# Fitting an antibody to a PqqD family protein

The site on this PqqD family protein from Bacteroidota posed a problem of mixed chemistry. Its helices and loops placed aromatic and aliphatic side chains among acidic and basic ones, so the binder, an antibody Fv, had to cover greasy surface without stranding charges away from water or a partner. All structures and outcomes described here were computed, and none was measured in an experiment.

Target sequence: MKINKDYKIKNIAGEKVIIQQGEYESDLTKIISFNASSEWLWSLFYDKEFTVEDVQQALLSRYQVDENQAKTDAEKWIHKLKENNLIQE

Starting Fv: VH: QVQLVQSGGEVKKPGASVKVSCKASGYTLTKYLISWVRQAPGQGLEWMGWILRNSRFTNYEQKFQGRVTMTTDTSTGTAYMELRSLTSDDTAVYYCARGIVTGRSGGDLPAPVVWGQGTTVTVSS VL: DIQLTQSPDSLAVSLGERATINCKSSQSLLDDYPGKDSLAWYQQKPGQPPKLLIYWGDQLASGVPDRFSGSGSGTDFTLTISSLQAEDVAVYYCQQYLGGVYTFGGGTKVDIK

Backbone model:
Amino acid sequence: MKINKDYKIKNIAGEKVIIQQGEYESDLTKIISFNASSEWLWSLFYDKEFTVEDVQQALLSRYQVDENQAKTDAEKWIHKLKENNLIQE
Amino acid sequence: QVQLVQSGGEVKKPGASVKVSCKASGYTLTKYLISWVRQAPGQGLEWMGWILRNSRFTNYEQKFQGRVTMTTDTSTGTAYMELRSLTSDDTAVYYCARGIVTGRSGGDLPAPVVWGQGTTVTVSS
Amino acid sequence: DIQLTQSPDSLAVSLGERATINCKSSQSLLDDYPGKDSLAWYQQKPGQPPKLLIYWGDQLASGVPDRFSGSGSGTDFTLTISSLQAEDVAVYYCQQYLGGVYTFGGGTKVDIK
Repeated sequence: MKINKDYKIKNIAGEKVIIQQGEYESDLTKIISFNASSEWLWSLFYDKEFTVEDVQQALLSRYQVDENQAKTDAEKWIHKLKENNLIQE
Repeated sequence: QVQLVQSGGEVKKPGASVKVSCKASGYTLTKYLISWVRQAPGQGLEWMGWILRNSRFTNYEQKFQGRVTMTTDTSTGTAYMELRSLTSDDTAVYYCARGIVTGRSGGDLPAPVVWGQGTTVTVSS
Repeated sequence: DIQLTQSPDSLAVSLGERATINCKSSQSLLDDYPGKDSLAWYQQKPGQPPKLLIYWGDQLASGVPDRFSGSGSGTDFTLTISSLQAEDVAVYYCQQYLGGVYTFGGGTKVDIK
């Protein structure tokens, strides 16, 4: 899977966000907030093809969590990105 | 036991490239994040980038983007940092460093704990 | 990028007295995932690589004497040496690891008065 490179994280008033605007003014604007760990994972995988295991190993390389918790949290992060159309493939 | 041993010092001319090695023994590099840090004479520490696993996942500090390449060779336990288009401003001691597992969960400490001895790179005409 | 500003640039402290070093970040270093500040402190002596003292803002690294302590949160952090020893003469650096790019503070030189 790949991150959709059409989006970049912006720093607005100290908040890390992606802004998704509709094609027309009548469409709703979506704001997707990124916490520090989500921003870190985004920067690591931004221009790379990756798997759930790659995200799990990244979490294990930074945080004192076990393999099962890291897998669960990797799946949650990927699921959030998929829900917001931030993943390609 | 974790040990990081770096290649010896080098003297380079401006415009050349340097490739510094960092050998880890007794572990698999694909489990650990390896950072490269440099220090110019009389100056502070400057983070250059990291590599996670087999060169697939790197992150470079913006000023080095396009000039630096970090790689690993898992068969030998060796990490490499190559810096291209050298100038006199690149004269520094170059360190490799990694975290180690310190908790009961099996994850790594993110801050570098184990450091190589440093490799002096001198860029002069 | 996250800027770290250390103060003072240098200080001289009598043996057995308290040394205090400050590190200020341009933005919060709180990482919600562990609920901890992504800040480390290092000691570096001449001709040697840095040595980790403190991680996650206030966690003492293995083998480091308990006269060293880290405190603060968010943007303002402090390294304290409660009773300076001769072997504590060094340069001290703070480092952040919150984002994809790590940065170091400028360093603080500690000498014996």

Numbering runs sequentially along each chain rather than following an antibody scheme. Binder residues are marked VH or VL, and unmarked residues belong to the target. Each variant was built on and compared with the current lead, the best design up to that point, beginning with the starting Fv.

## 1. VH S105V + VL D31I

With VH S105V + VL D31I, the modelled interaction became far weaker. VH S105 in CDR-H3 had rested against V65, while VL D31 in CDR-L1 had formed a salt bridge with R62 and a hydrogen bond to Y63. Isoleucine can make neither bond, a plausible cost, but the variant could not be placed reliably and the changes could not be separated.

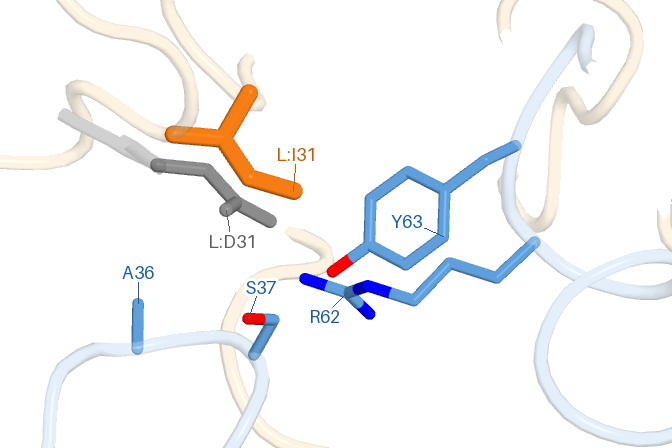
VL D31I near target A36, S37, R62 and Y63, with the variant laid onto the earlier pose (old side chain gray, new orange, target blue). Here and below, any dashes link polar atoms that lie close in one sampled model; the text follows the consensus of the predictions, so the two can differ.

## 2. VH L52V + VH G107E

Predicted affinity was lower for VH L52V + VH G107E. VH L52 in CDR-H2 had packed against A58, and VH G107 had grazed L60 and the Y63–V65 loop. Valine shortened one side chain while glutamate added bulk and charge. Either could have hurt, and the binding pose was too uncertain to tell.

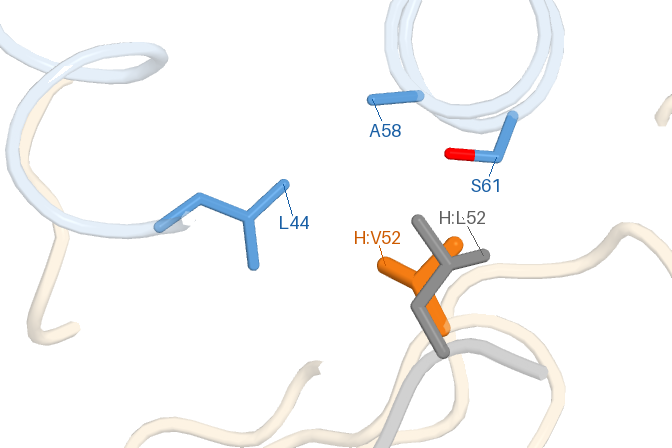
VH L52V beside target L44, A58 and S61.

## 3. VH T102A + VL Y97K

The pair VH T102A + VL Y97K scored far below the current lead. Alanine removed the VH T102 hydroxyl, at a position that had hydrogen-bonded to Q64. VL Y97 in CDR-L3 had bonded to R62 through its backbone, and lysine may have brought an unwelcome positive charge near that arginine. No dependable pose emerged to test either idea.

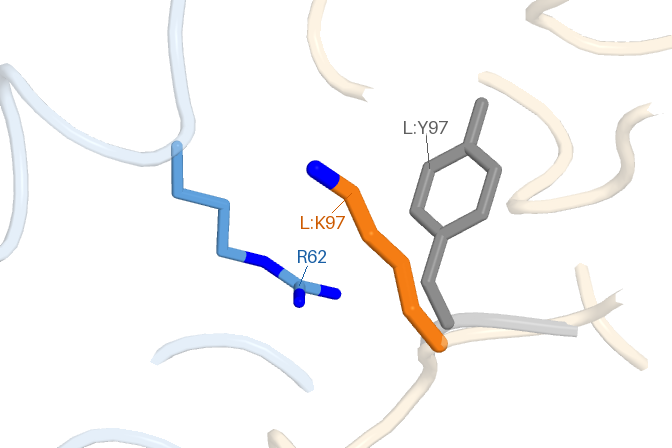
VL Y97K near target R62, with the variant laid onto the earlier pose.

## 4. VH S105R + VL P34S

VH S105R + VL P34S strengthened the modelled interaction. The arginine gave up serine's packing on V65 and only brushed D66, while VL S34 lay against Y63 as the proline had. The clearest gain was nearby, where VL D32 now hydrogen-bonded to N35 and to the backbone of A36 and S37. Removing proline may have let CDR-L1 settle, though neither change was tested alone. Both were carried forward.

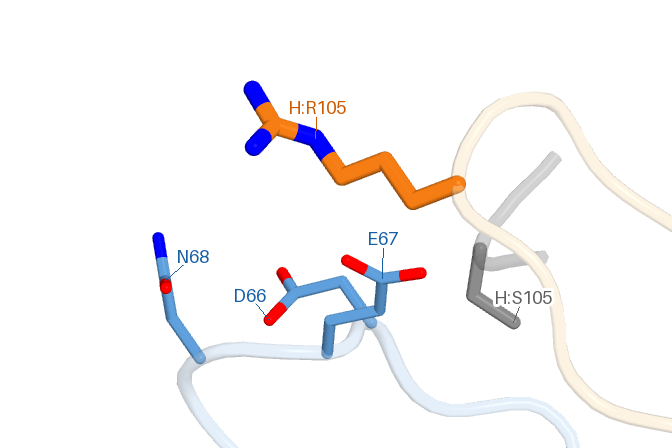
VH S105R near target D66, E67 and N68, with the old binder laid onto the new pose.

## 5. VH G106F

VH G106F was predicted to be harmless, but no help. Phenylalanine only skimmed V65, as glycine had, so the ring apparently found little to bury itself against. It was not kept.

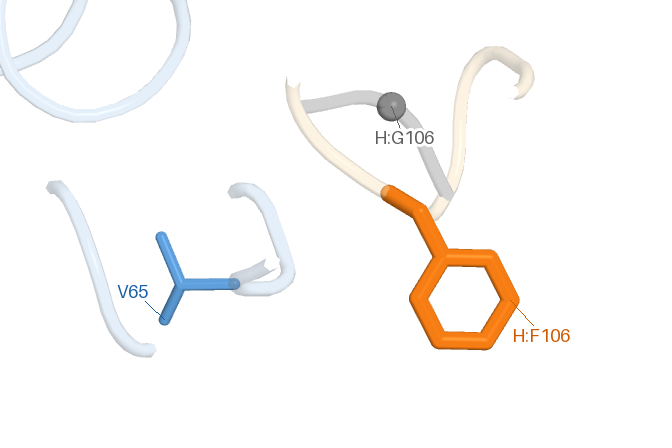
VH G106F beside target V65.

## 6. VL G100P

Predicted affinity stayed about level with VL G100P. The CDR-L3 glycine had lightly touched W40 and S43. Proline packed against E39 and S43, but VL W56 lost its contact with Y63. Gain and loss may have cancelled, and glycine stayed.

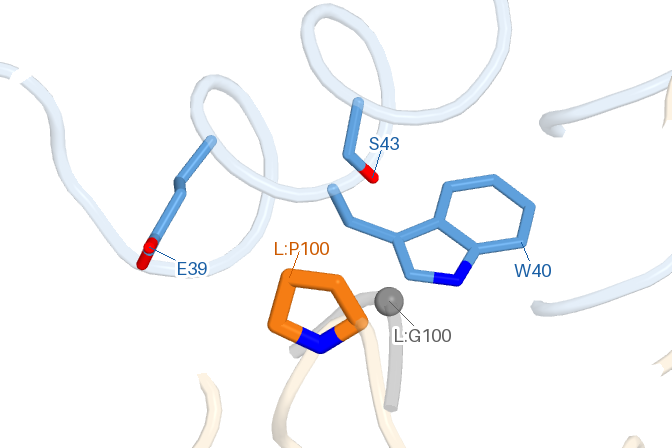
VL G100P with target E39, W40 and S43.

## 7. VL D32N

The modelled interaction weakened with VL D32N. Aspartate had hydrogen-bonded to N35, S37 and the backbone of A36 and S37, whereas asparagine merely leaned on N35. The VH R56 salt bridge to D54 and the VL Y33 contact with L59 also disappeared. A carboxylate probably suited this spot because the start of a helix exposes backbone NH groups and favors negative charge.

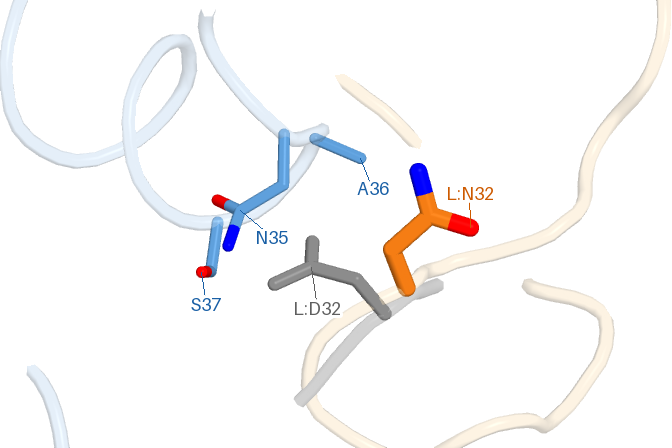
VL D32N with target N35, A36 and S37.

## 8. VL G99Q

VL G99Q scored about the same as the current lead. Glycine had sat at the fringe of W40 and R62, and glutamine made only glancing contact with K16, E39 and W40. The flexible amide found no steady partner and was not adopted.

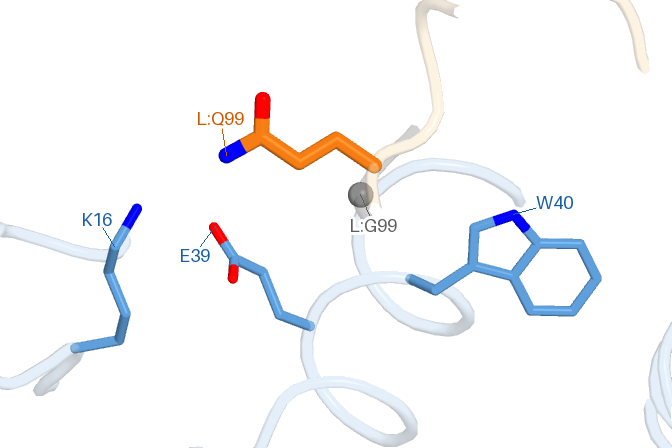
VL G99Q near target K16, E39 and W40.

## 9. VL Y33Q

VL Y33Q was predicted to be very harmful. The tyrosine had packed against S37, L59, Y63, V65 and D73 while hydrogen-bonding to D73. Glutamine can form hydrogen bonds but lacks a broad, rigid ring, which likely explained the loss, although the variant's position on the target was unresolved.

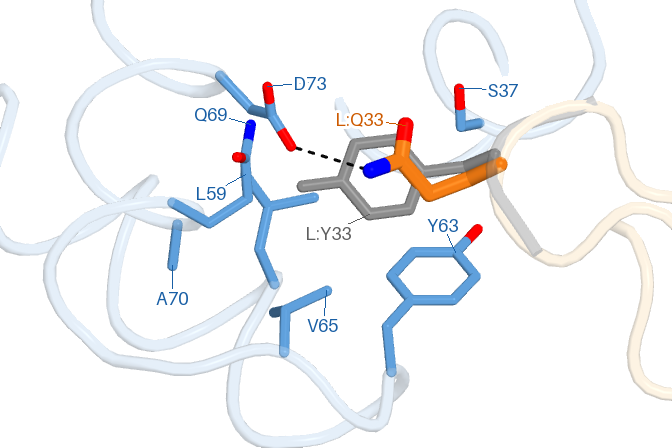
VL Y33Q with target S37, L59, Y63, V65 and D73.

## 10. VL D32G + VL S34G

Together, VL D32G + VL S34G lowered predicted affinity. The aspartate's hydrogen bonds around N35–S37 vanished, and serine's packing on Y63 dwindled to a light touch. VH R105 gained contact with V65 without making up the difference. The result agreed with a need for aspartate at VL 32, but the second glycine or a floppier loop could have contributed.

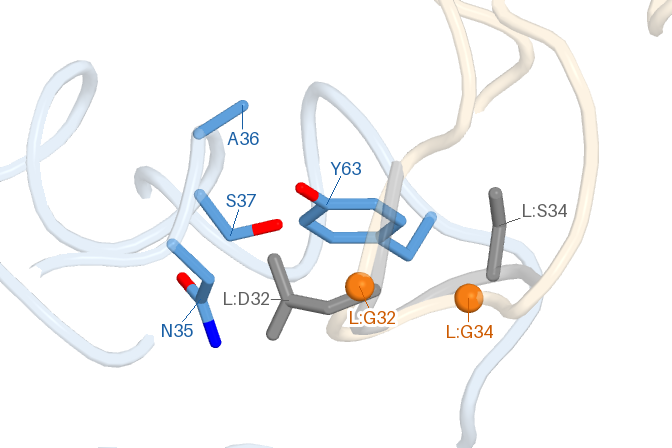
VL D32G + VL S34G with target N35, A36, S37 and Y63.

## 11. VL D31L

On its own, VL D31L made the modelled interaction much weaker. No trustworthy pose was obtained, but leucine could replace neither the salt bridge to R62 nor the hydrogen bond to Y63. With the earlier isoleucine variant, this suggested that the position needed polar chemistry, which a hydrophobic group of similar size could not supply.

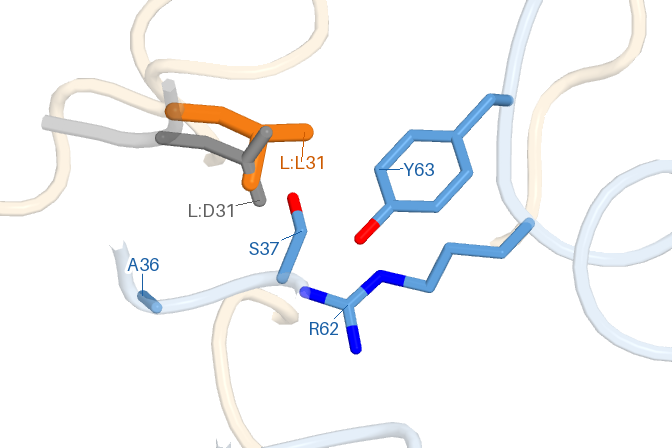
VL D31L with target A36, S37, R62 and Y63.

## 12. VL G99V

Predicted affinity was higher with VL G99V. Where glycine had hardly met the target, valine packed against E39, and VL Y102 gained a hydrogen bond to R62. Since glutamine here had made no difference, a compact branched group may have fitted better or steadied CDR-L3. This variant became the current lead.

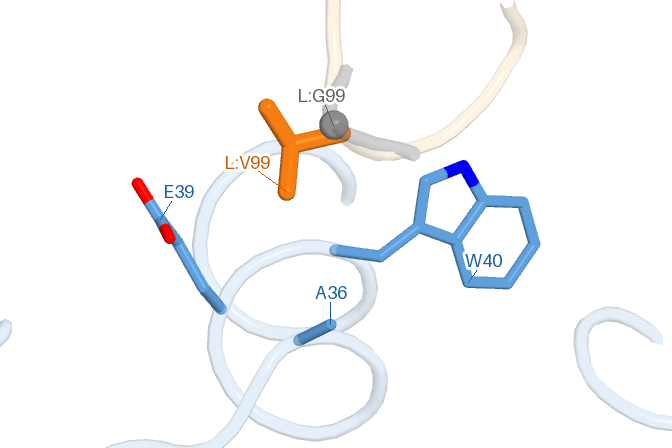
VL G99V with target A36, E39 and W40.

## 13. VL D32N

Repeated on the lead containing VL V99, VL D32N was predicted to be strongly harmful. This time asparagine kept the hydrogen bonds to N35, S37 and the backbone of A36 and S37, so the contacts did not explain the drop. Loss of charge at the helix start was a possible cause, common to every replacement tried here.

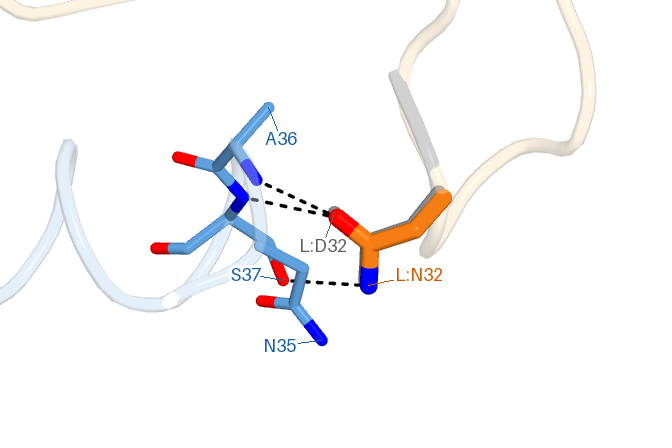
VL D32N beside target N35, A36 and S37.

## 14. VH F57V

VH F57V scored below the current lead. The CDR-H2 phenylalanine had spanned L44, F45, K48, F50 and D54, but valine reached only L44 and K48, and VH R53 lost contact with Q57. New contacts from VL S38 to R62 and VL V99 to W40 did not compensate. Valine seemed too small for this partly aromatic patch.

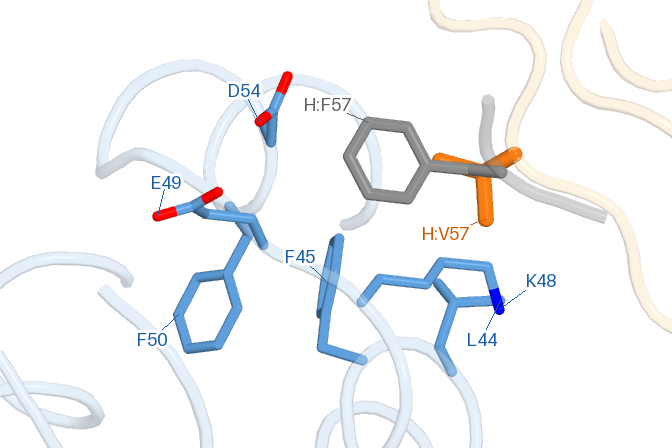
VH F57V with target L44, F45, K48, F50 and D54.

## 15. VH G103A + VH G107L

The modelled interaction was far weaker after VH G103A + VH G107L. VH 103 had no stable contact before or after. VH G107 had made a backbone-to-backbone hydrogen bond with V65, while leucine only grazed Q64. Hydrogen bonds from VH T102 to Q64, VH D108 to L60 and VL Y102 to R62 also went. CDR-H3 may have needed a backbone shape favored by glycine, at either position or both.

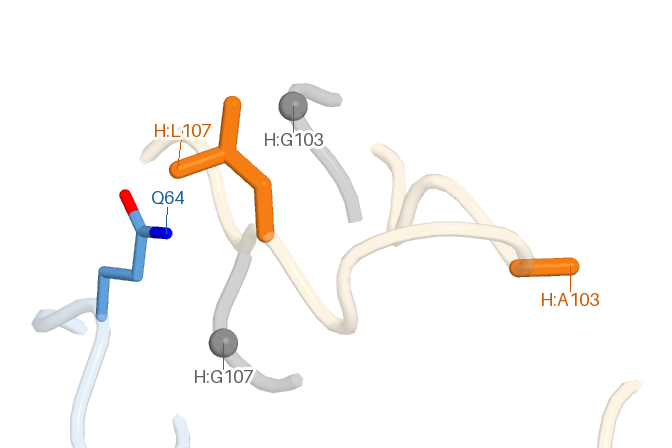
VH G103A + VH G107L near target Q64, with the old binder laid onto the new pose.

## 16. VH R56D

The charge reversal VH R56D reduced predicted affinity. Arginine had formed a salt bridge with D54 and a hydrogen bond to the E49 backbone. Aspartate just brushed K48, and packing of VH R53 on Q57 and VL Y33 on V65 was lost. A short acid was presumably a poor match for these acidic neighbors.

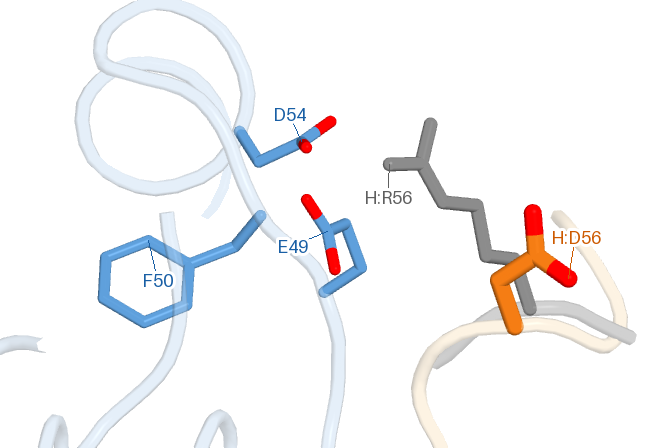
VH R56D with target E49, F50 and D54.

## 17. VH L52F

VH L52F was predicted to be helpful. Leucine had packed only on A58, whereas the ring also reached L44 and Q57, apparently filling spare room. CDR-H3 contacts shifted too: VH R105 gained V65, while VH T102 lost its bond to Q64 and VH D108 let go of L60 and S61. Those contacts were seemingly expendable in this setting, and the change was carried forward.

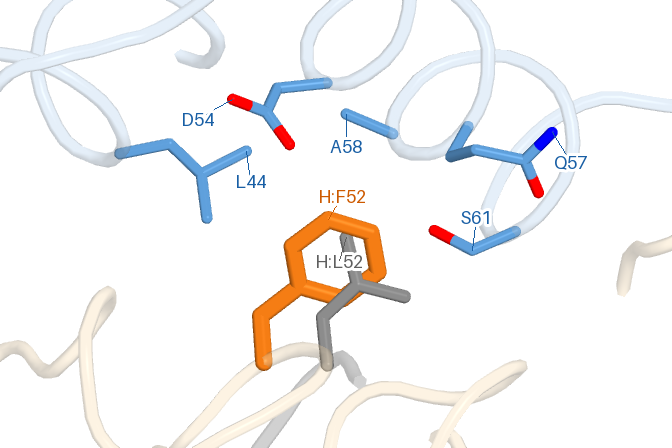
VH L52F with target L44, D54, Q57, A58 and S61.

## 18. VH R104Y

VH R104Y left the modelled interaction essentially unchanged. Arginine had skirted L60 and Y63. Tyrosine packed on Q64, but VH R105 lost V65, in what looked like an even trade. The arginine was retained.

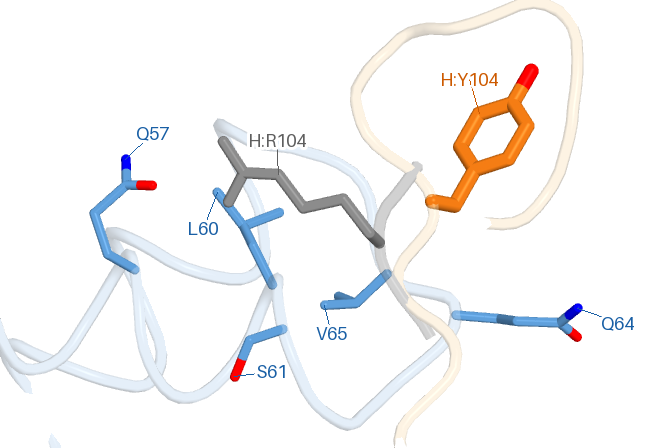
VH R104Y with target Q57, L60, S61, Q64 and V65.

## The resulting design

The best design overall was variant 17, carrying VH L52F + VH S105R + VL P34S + VL G99V. Its predicted affinity was far higher than that of the starting Fv, although its interface was modelled with only moderate confidence.

Final Fv: VH: QVQLVQSGGEVKKPGASVKVSCKASGYTLTKYLISWVRQAPGQGLEWMGWIFRNSRFTNYEQKFQGRVTMTTDTSTGTAYMELRSLTSDDTAVYYCARGIVTGRRGGDLPAPVVWGQGTTVTVSS VL: DIQLTQSPDSLAVSLGERATINCKSSQSLLDDYSGKDSLAWYQQKPGQPPKLLIYWGDQLASGVPDRFSGSGSGTDFTLTISSLQAEDVAVYYCQQYLVGVYTFGGGTKVDIK

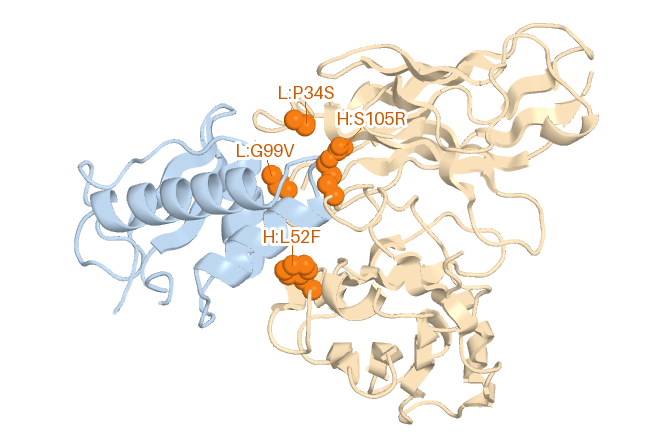
The whole final complex, with the target pale blue, the binder pale orange and side chains differing from the start as orange spheres.

## What this target wanted

In CDR-L1, the predictions favored aspartate at VL 31 for R62 and Y63, aspartate at VL 32 for the helix start near N35–S37, and tyrosine at VL 33 to lie against L59 and Y63 and bond to D73. In CDR-H2, they favored phenylalanine at VH 52 over L44, Q57 and A58, phenylalanine at VH 57 against F45 and F50, and arginine at VH 56 facing D54. A compact valine suited VL 99 beside E39, while VH R105 and VL S34 were supported only as a pair. VH W50 on W40 and L44, and VH R53 paired with D54, persisted but were never varied.

The predictions argued against neutralizing the CDR-L1 aspartates, shrinking the aromatics at VL 33 and VH 57, or putting an acid at VH 56. Replacing VH G107 also looked risky, though it was never tested alone. Extra bulk at VH 104, VH 106 or VL 100 brought no predicted gain.